Tuning a minibinder against SutR

The target is SutR, an HTH-type transcriptional regulator from Aminivibrio, or possibly one domain of it: MAGTIERNAWFSAMGVSHEFPDVLRTSGPDNPAVTAVTSRDQTAPLVGDNGLFRVYPLFPSDGSVPFELFSVEMERGAFSFSDSHDPGTIEYIHVFEGWITVKTGQEEYYLSPGDSLRHRADRPHSFHNSGEGKATLCIVAYYPEKKD

The starting design is an 80-residue minibinder: MSLAVEHDGRDYVLSAELIDAERREYEVRAYERRPDGSEVRLDEEAESRVLFRILREKGLPHRGMITAQQAILRWLAANQ

The binder's third strand lies against the target's P45 to G51 segment. Its first helix meets the target around F79 to H85, and the following loop reaches target D86 and Y143. All structures and effects on binding here are computed predictions, not measurements.

Each trial makes one substitution in the current lead, initially the starting design. The substituted residue is always the binder's, and the residues it touches are the target's.

Trial 1. E44, in the first helix, rests on F79 and D49 and hydrogen-bonds to the D49 backbone, despite their shared negative charge. Does E44->D sacrifice predicted binding strength? Result: Yes, it does. The variant has no reliable pose. Aspartate keeps the charge but shortens the reach, probably preserving the repulsion at the expense of useful contacts.

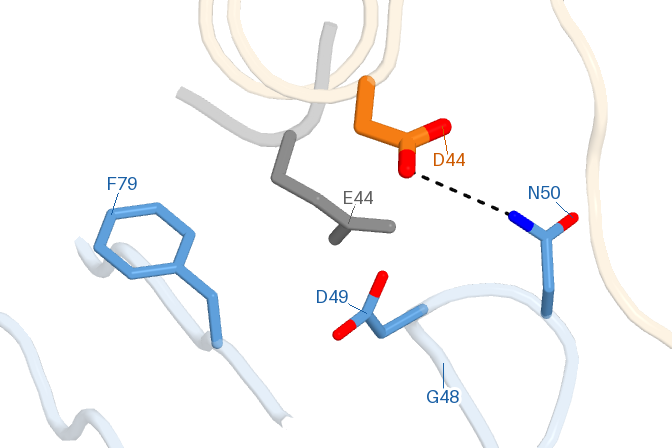
E44->D near target D49 and F79, with the old side chain gray, the new one orange and target residues blue. The close-ups each come from a single predicted structure, whose polar contacts are dashed; some don't hold up in repeat predictions, and the text doesn't count them.

Trial 2. L73, in the second helix, only grazes L46. Would L73->R hurt the binder's modelled grip? Result: No, it should hold about steady. Arginine reaches F20, and the pose shifts to give binder G64 and Q69 new hydrogen bonds. These bring no clear advantage, so leucine stays.

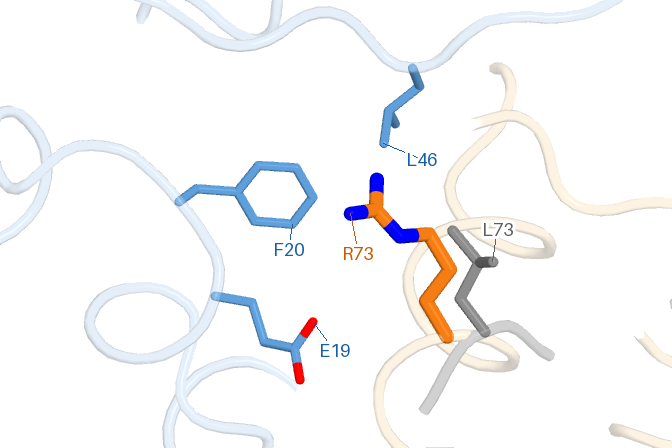
L73->R beside target E19, F20 and L46.

Trial 3. E27, on the third strand, lies against V47 and G48 and hydrogen-bonds to the backbone of D49, N50 and G51. Is E27->T predicted to be at least as good as the current lead? Result: No, it falls short. The complex cannot be placed with confidence. Threonine is probably too short to reach that loop's backbone.

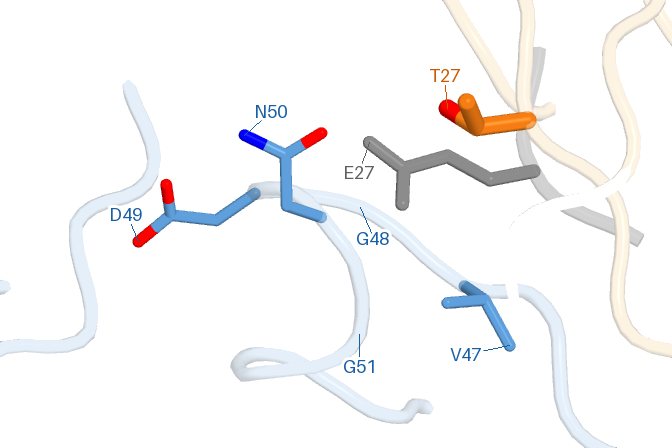
E27->T facing target V47 through G51.

Trial 4. M65, in the second helix, leans on F53, and its backbone hydrogen-bonds to H85. Does M65->Q hurt or help computed binding? Result: Neither. Glutamine touches and hydrogen-bonds to S82, while binder E27 and E44 each lose a hydrogen bond. Gains and losses seem to cancel, and methionine stays.

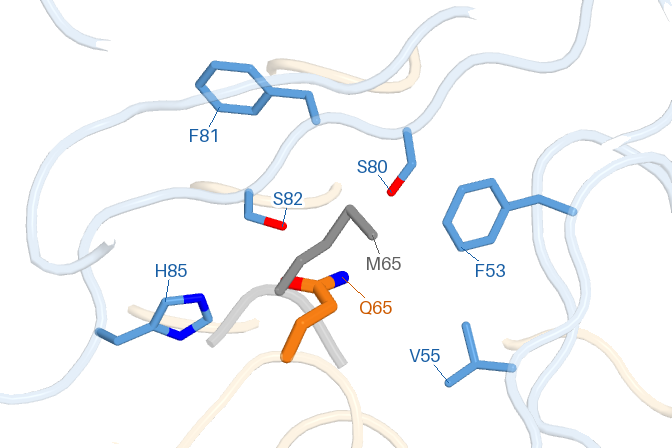
M65->Q among target F53, S82 and H85.

Trial 5. R23, in a loop, hydrogen-bonds to Y56 but sits near the similarly charged R54. Does R23->W cost predicted binding strength? Result: Yes, strength is lost. No dependable pose emerges. Tryptophan removes the like charge, but its rigid ring may fit poorly where a flexible chain lay.

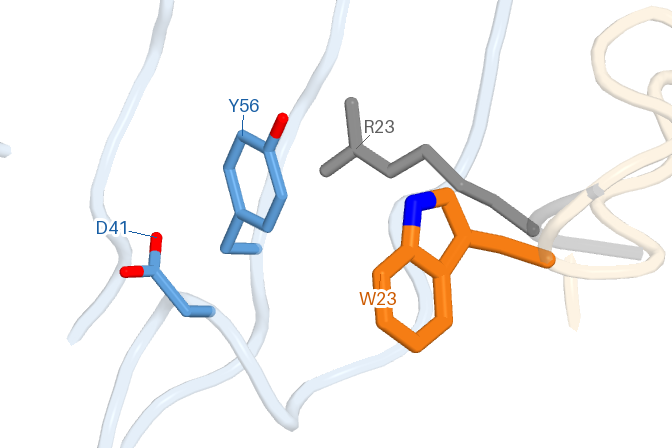
R23->W on the earlier pose, near target D41 and Y56.

Trial 6. E44 still touches F79 and holds its negative charge close to D49. Would E44->Q hurt the modelled grip? Result: No, it would improve it. The pose shifts, and glutamine hydrogen-bonds to the backbone of F79 and F81 while staying against F79. The neutral amide likely relieves the repulsion, keeps glutamate's reach and adds a hydrogen-bond donor. This becomes the current lead.

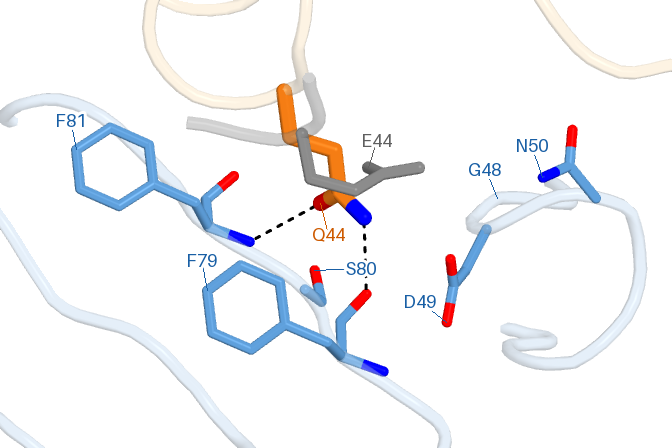
E44->Q beside target D49, F79 and F81.

Trial 7. E27 now covers V47 and G48 and bonds to the backbone of D49 and N50. Does E27->W at least match the current lead's predicted binding? Result: No, it falls far short. Its placement is uncertain. A bulky ring presumably cannot stand in for a carboxylate that accepts backbone hydrogen bonds.

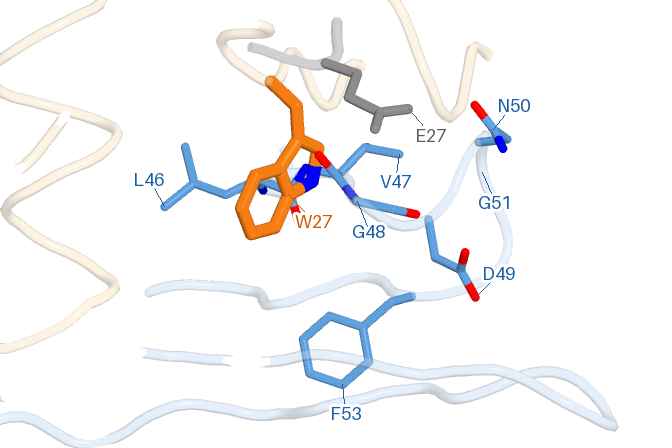
E27->W on the earlier pose, against target L46 through G51.

Trial 8. E27 combines nonpolar contact at V47 with polar contact at D49 and N50. Does E27->L hurt or help computed binding? Result: It hurts badly. Again there is no trustworthy pose. Leucine could plausibly cover V47, but it offers the loop no hydrogen bonds.

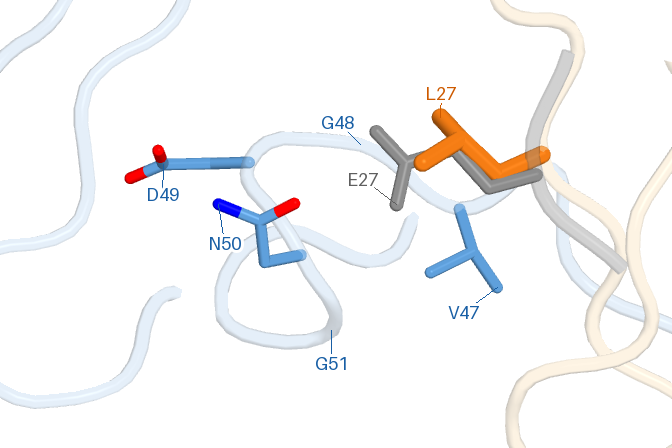
E27->L on the earlier pose, facing target V47 through G51.

Trial 9. With binder Q44 in place, E27 bonds to D49 and N50 but no longer to G51. Does E27->T sacrifice predicted strength in this setting? Result: Yes, a great deal. The pose is unresolved, as before. A hydroxyl on so short a side chain seems no replacement for glutamate.

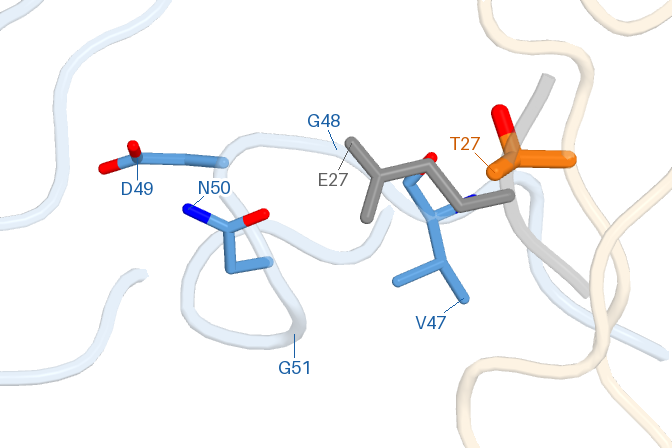
E27->T on the earlier pose, beside target V47 through G51.

Trial 10. G64, in the loop before the second helix, just brushes H85 and Y143. Would G64->S weaken the modelled grip? Result: No, it would strengthen it. Serine nestles against both rings and hydrogen-bonds to Y143, although binder R63 loses its salt bridge to D86. A small polar group appears to fill space that glycine left empty. The current lead now carries E44->Q/G64->S.

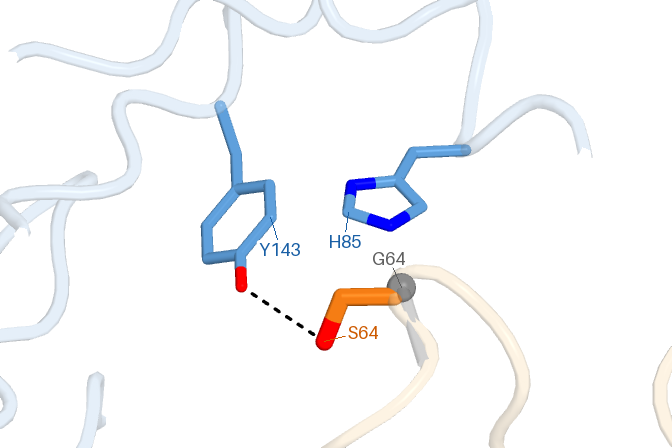
G64->S beside target H85 and Y143.

Trial 11. R29, on the third strand, hydrogen-bonds to N50. Is R29->Y expected to bind at least as well as the current lead? Result: No, it falls well below. Tyrosine scarcely reaches N50, and new contacts from binder E27 and Q44 do not compensate. Arginine's long, flexible hydrogen-bond donor probably suits this loop better.

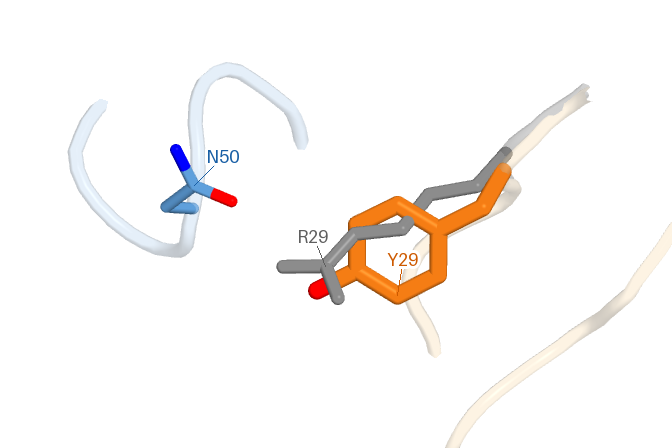
R29->Y near target N50, with the old binder laid onto the new pose.

Trial 12. S64 touches H85 and Y143 and hydrogen-bonds to the latter. Does S64->L hurt or help computed binding? Result: It hurts considerably. Leucine keeps only nonpolar contact with Y143. The pose shifts, and although binder R63 regains its salt bridge, the backbone hydrogen bonds from binder R63 and M65 to target D86 and H85 disappear. The extra bulk likely pushes the loops apart.

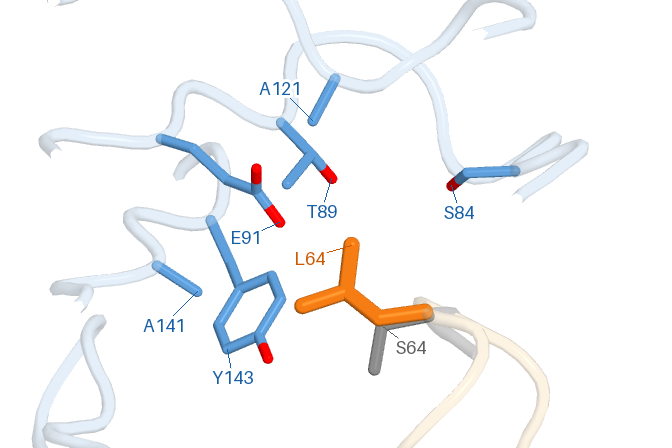
S64->L near target S84, T89 and Y143, with the old binder laid onto the new pose.

Trial 13. Q44 rests on F79 and bonds to the backbone of F79 and F81. Does Q44->A sacrifice predicted strength? Result: Yes, binding weakens. Alanine still touches F79 but makes neither hydrogen bond. Since it too is neutral, glutamine's value probably goes beyond removing a charge.

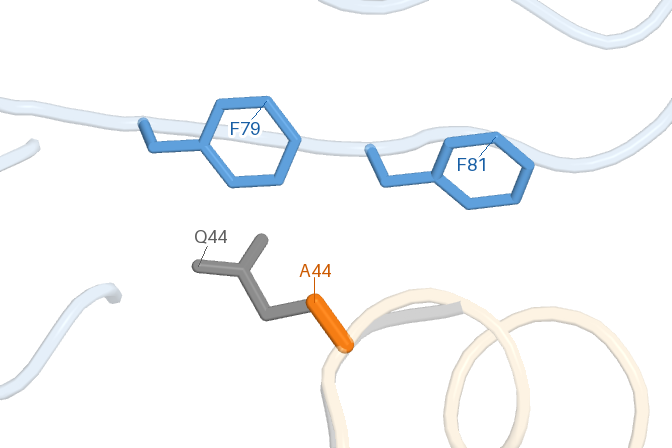
Q44->A beside target F79 and F81, with the old binder laid onto the new pose.

Trial 14. Q44 reaches the F79 and F81 backbone with the tip of its side chain. Would Q44->S hurt the modelled grip? Result: Yes, it would weaken it sharply. Serine touches F79 without those bonds, and the pose shifts, breaking the binder's backbone bonds to H85 and D86. Polarity without length seems insufficient.

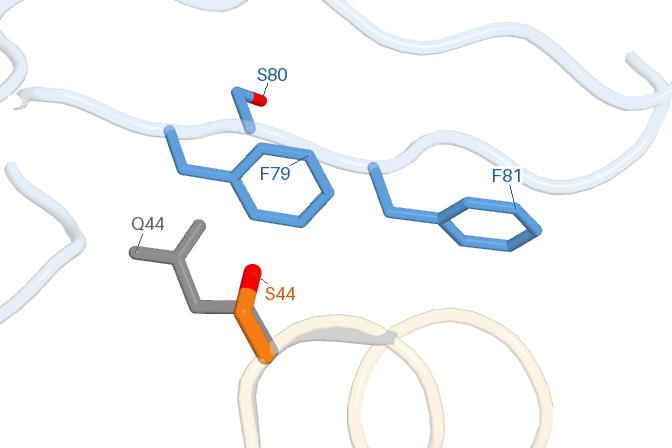
Q44->S beside target F79, S80 and F81, with the old binder laid onto the new pose.

Trial 15. E27 extends past V47 and G48 to the backbone of D49 and N50. Does E27->M at least equal the current lead in predicted binding? Result: No, it trails by a wide margin. No convincing pose is found. Methionine has the length and flexibility, which suggests that the carboxylate itself matters.

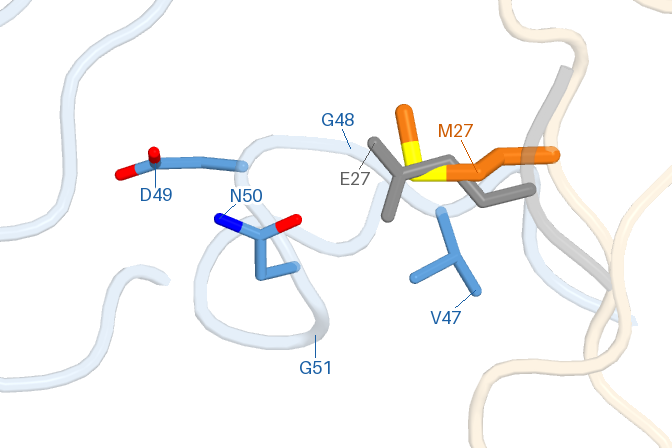
E27->M on the earlier pose, facing target V47 through G51.

Trial 16. R23 keeps its hydrogen bond to Y56 and its position near R54. Does R23->Y hurt or help computed binding? Result: It hurts greatly. The pose is too uncertain to show why, though tyrosine and tryptophan together suggest that this loop position dislikes aromatic rings.

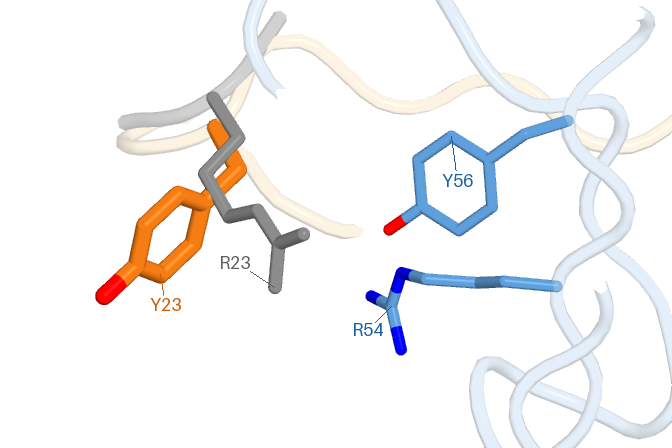
R23->Y on the earlier pose, near target R54 and Y56.

Trial 17. R63, in the loop before the second helix, hydrogen-bonds to S61, lies against D86 and Y143, and pairs its backbone with D86. Does R63->K give up predicted strength? Result: Yes, it does. Lysine retains all of these except the S61 bond. Arginine's broader hydrogen-bonding head therefore seems to count, beyond its positive charge.

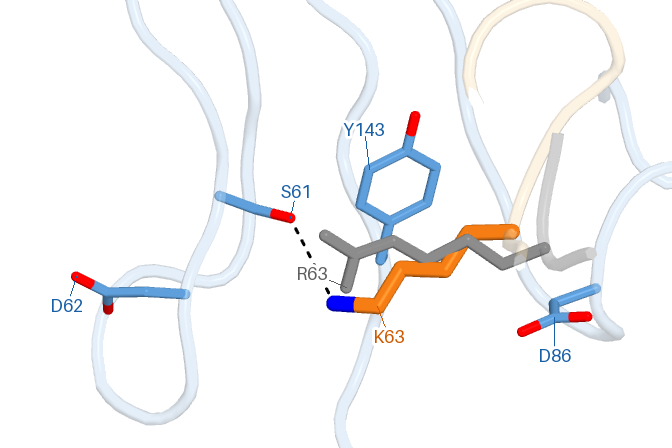
R63->K near target S61, D86 and Y143, with the old binder laid onto the new pose.

Trial 18. E25, on the third strand, touches P45, V47 and R54 and forms a salt bridge with R54. Would E25->A hurt the modelled grip? Result: No, it would improve it. Alanine gives up R54 but keeps P45 and V47. The pose shifts, binder R23 meets P45, and binder Y26 forms a backbone-to-backbone hydrogen bond with V47. The smaller side chain probably lets the strands pair, outweighing the salt bridge. The substitution joins the current lead.

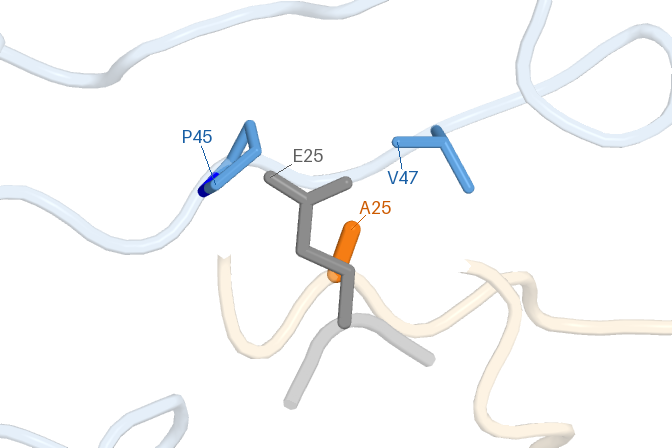
E25->A against target P45 and V47, with the old binder laid onto the new pose.

Trial 19. F52, in the first helix, rests against D83. Is F52->I predicted to do at least as well as the current lead? Result: No, it falls short. Isoleucine still touches D83, but binder M65 loses its backbone hydrogen bond to H85. The larger ring may help hold the two proteins in register here.

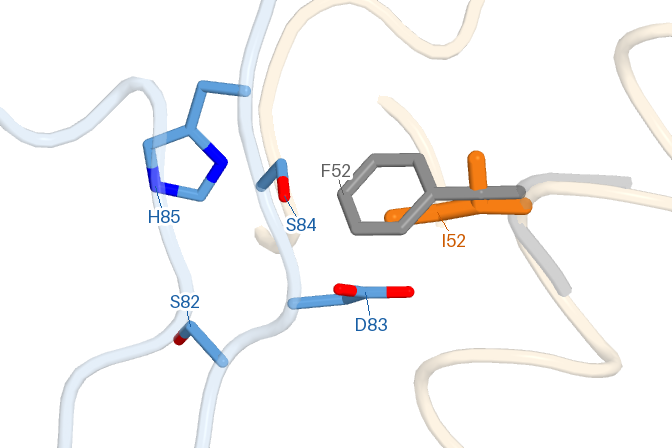
F52->I beside target S82 through H85.

The best design carries E25->A/E44->Q/G64->S. It is predicted to bind far better than the starting design, with a confidently modelled interface.

Final sequence: MSLAVEHDGRDYVLSAELIDAERRAYEVRAYERRPDGSEVRLDQEAESRVLFRILREKGLPHRSMITAQQAILRWLAANQ

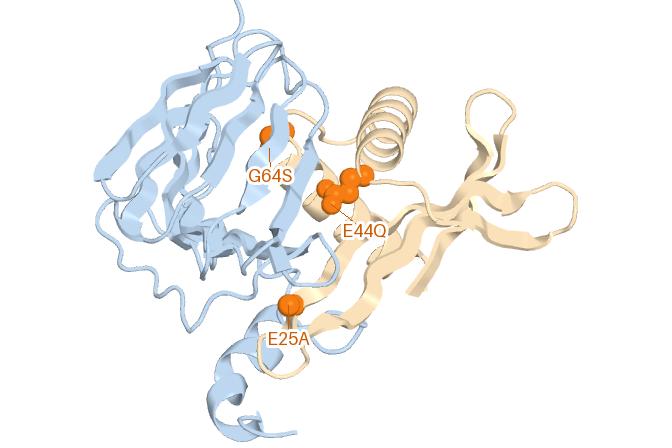
The final complex, with the target pale blue, the binder pale orange and the changed side chains as orange spheres.

The predictions favor a binder that hydrogen-bonds to this target's exposed backbone in three places. Along the third strand, they favor a small alanine at binder position 25, apparently letting binder Y26 pair with target V47. Beside it, they favor glutamate at 27 for the target's D49 and N50 backbone, and arginine at 29 for target N50. In the first helix, they favor glutamine at 44, neutral and long enough to reach the backbone of target F79 and F81, and phenylalanine at 52 against target D83. At the target's H85 and D86 loop, they favor arginine at binder position 63 and a small, polar serine at 64, which also bonds to target Y143.

Binder positions 65 and 73 each tolerate the one polar replacement tried, and I66 supplies nonpolar contact with target L46, V55 and F70 but is untested. The predictions argue against aromatic rings at binder positions 23 and 29, nonpolar or short replacements at 27, acidic or short side chains at 44, and bulk at 64.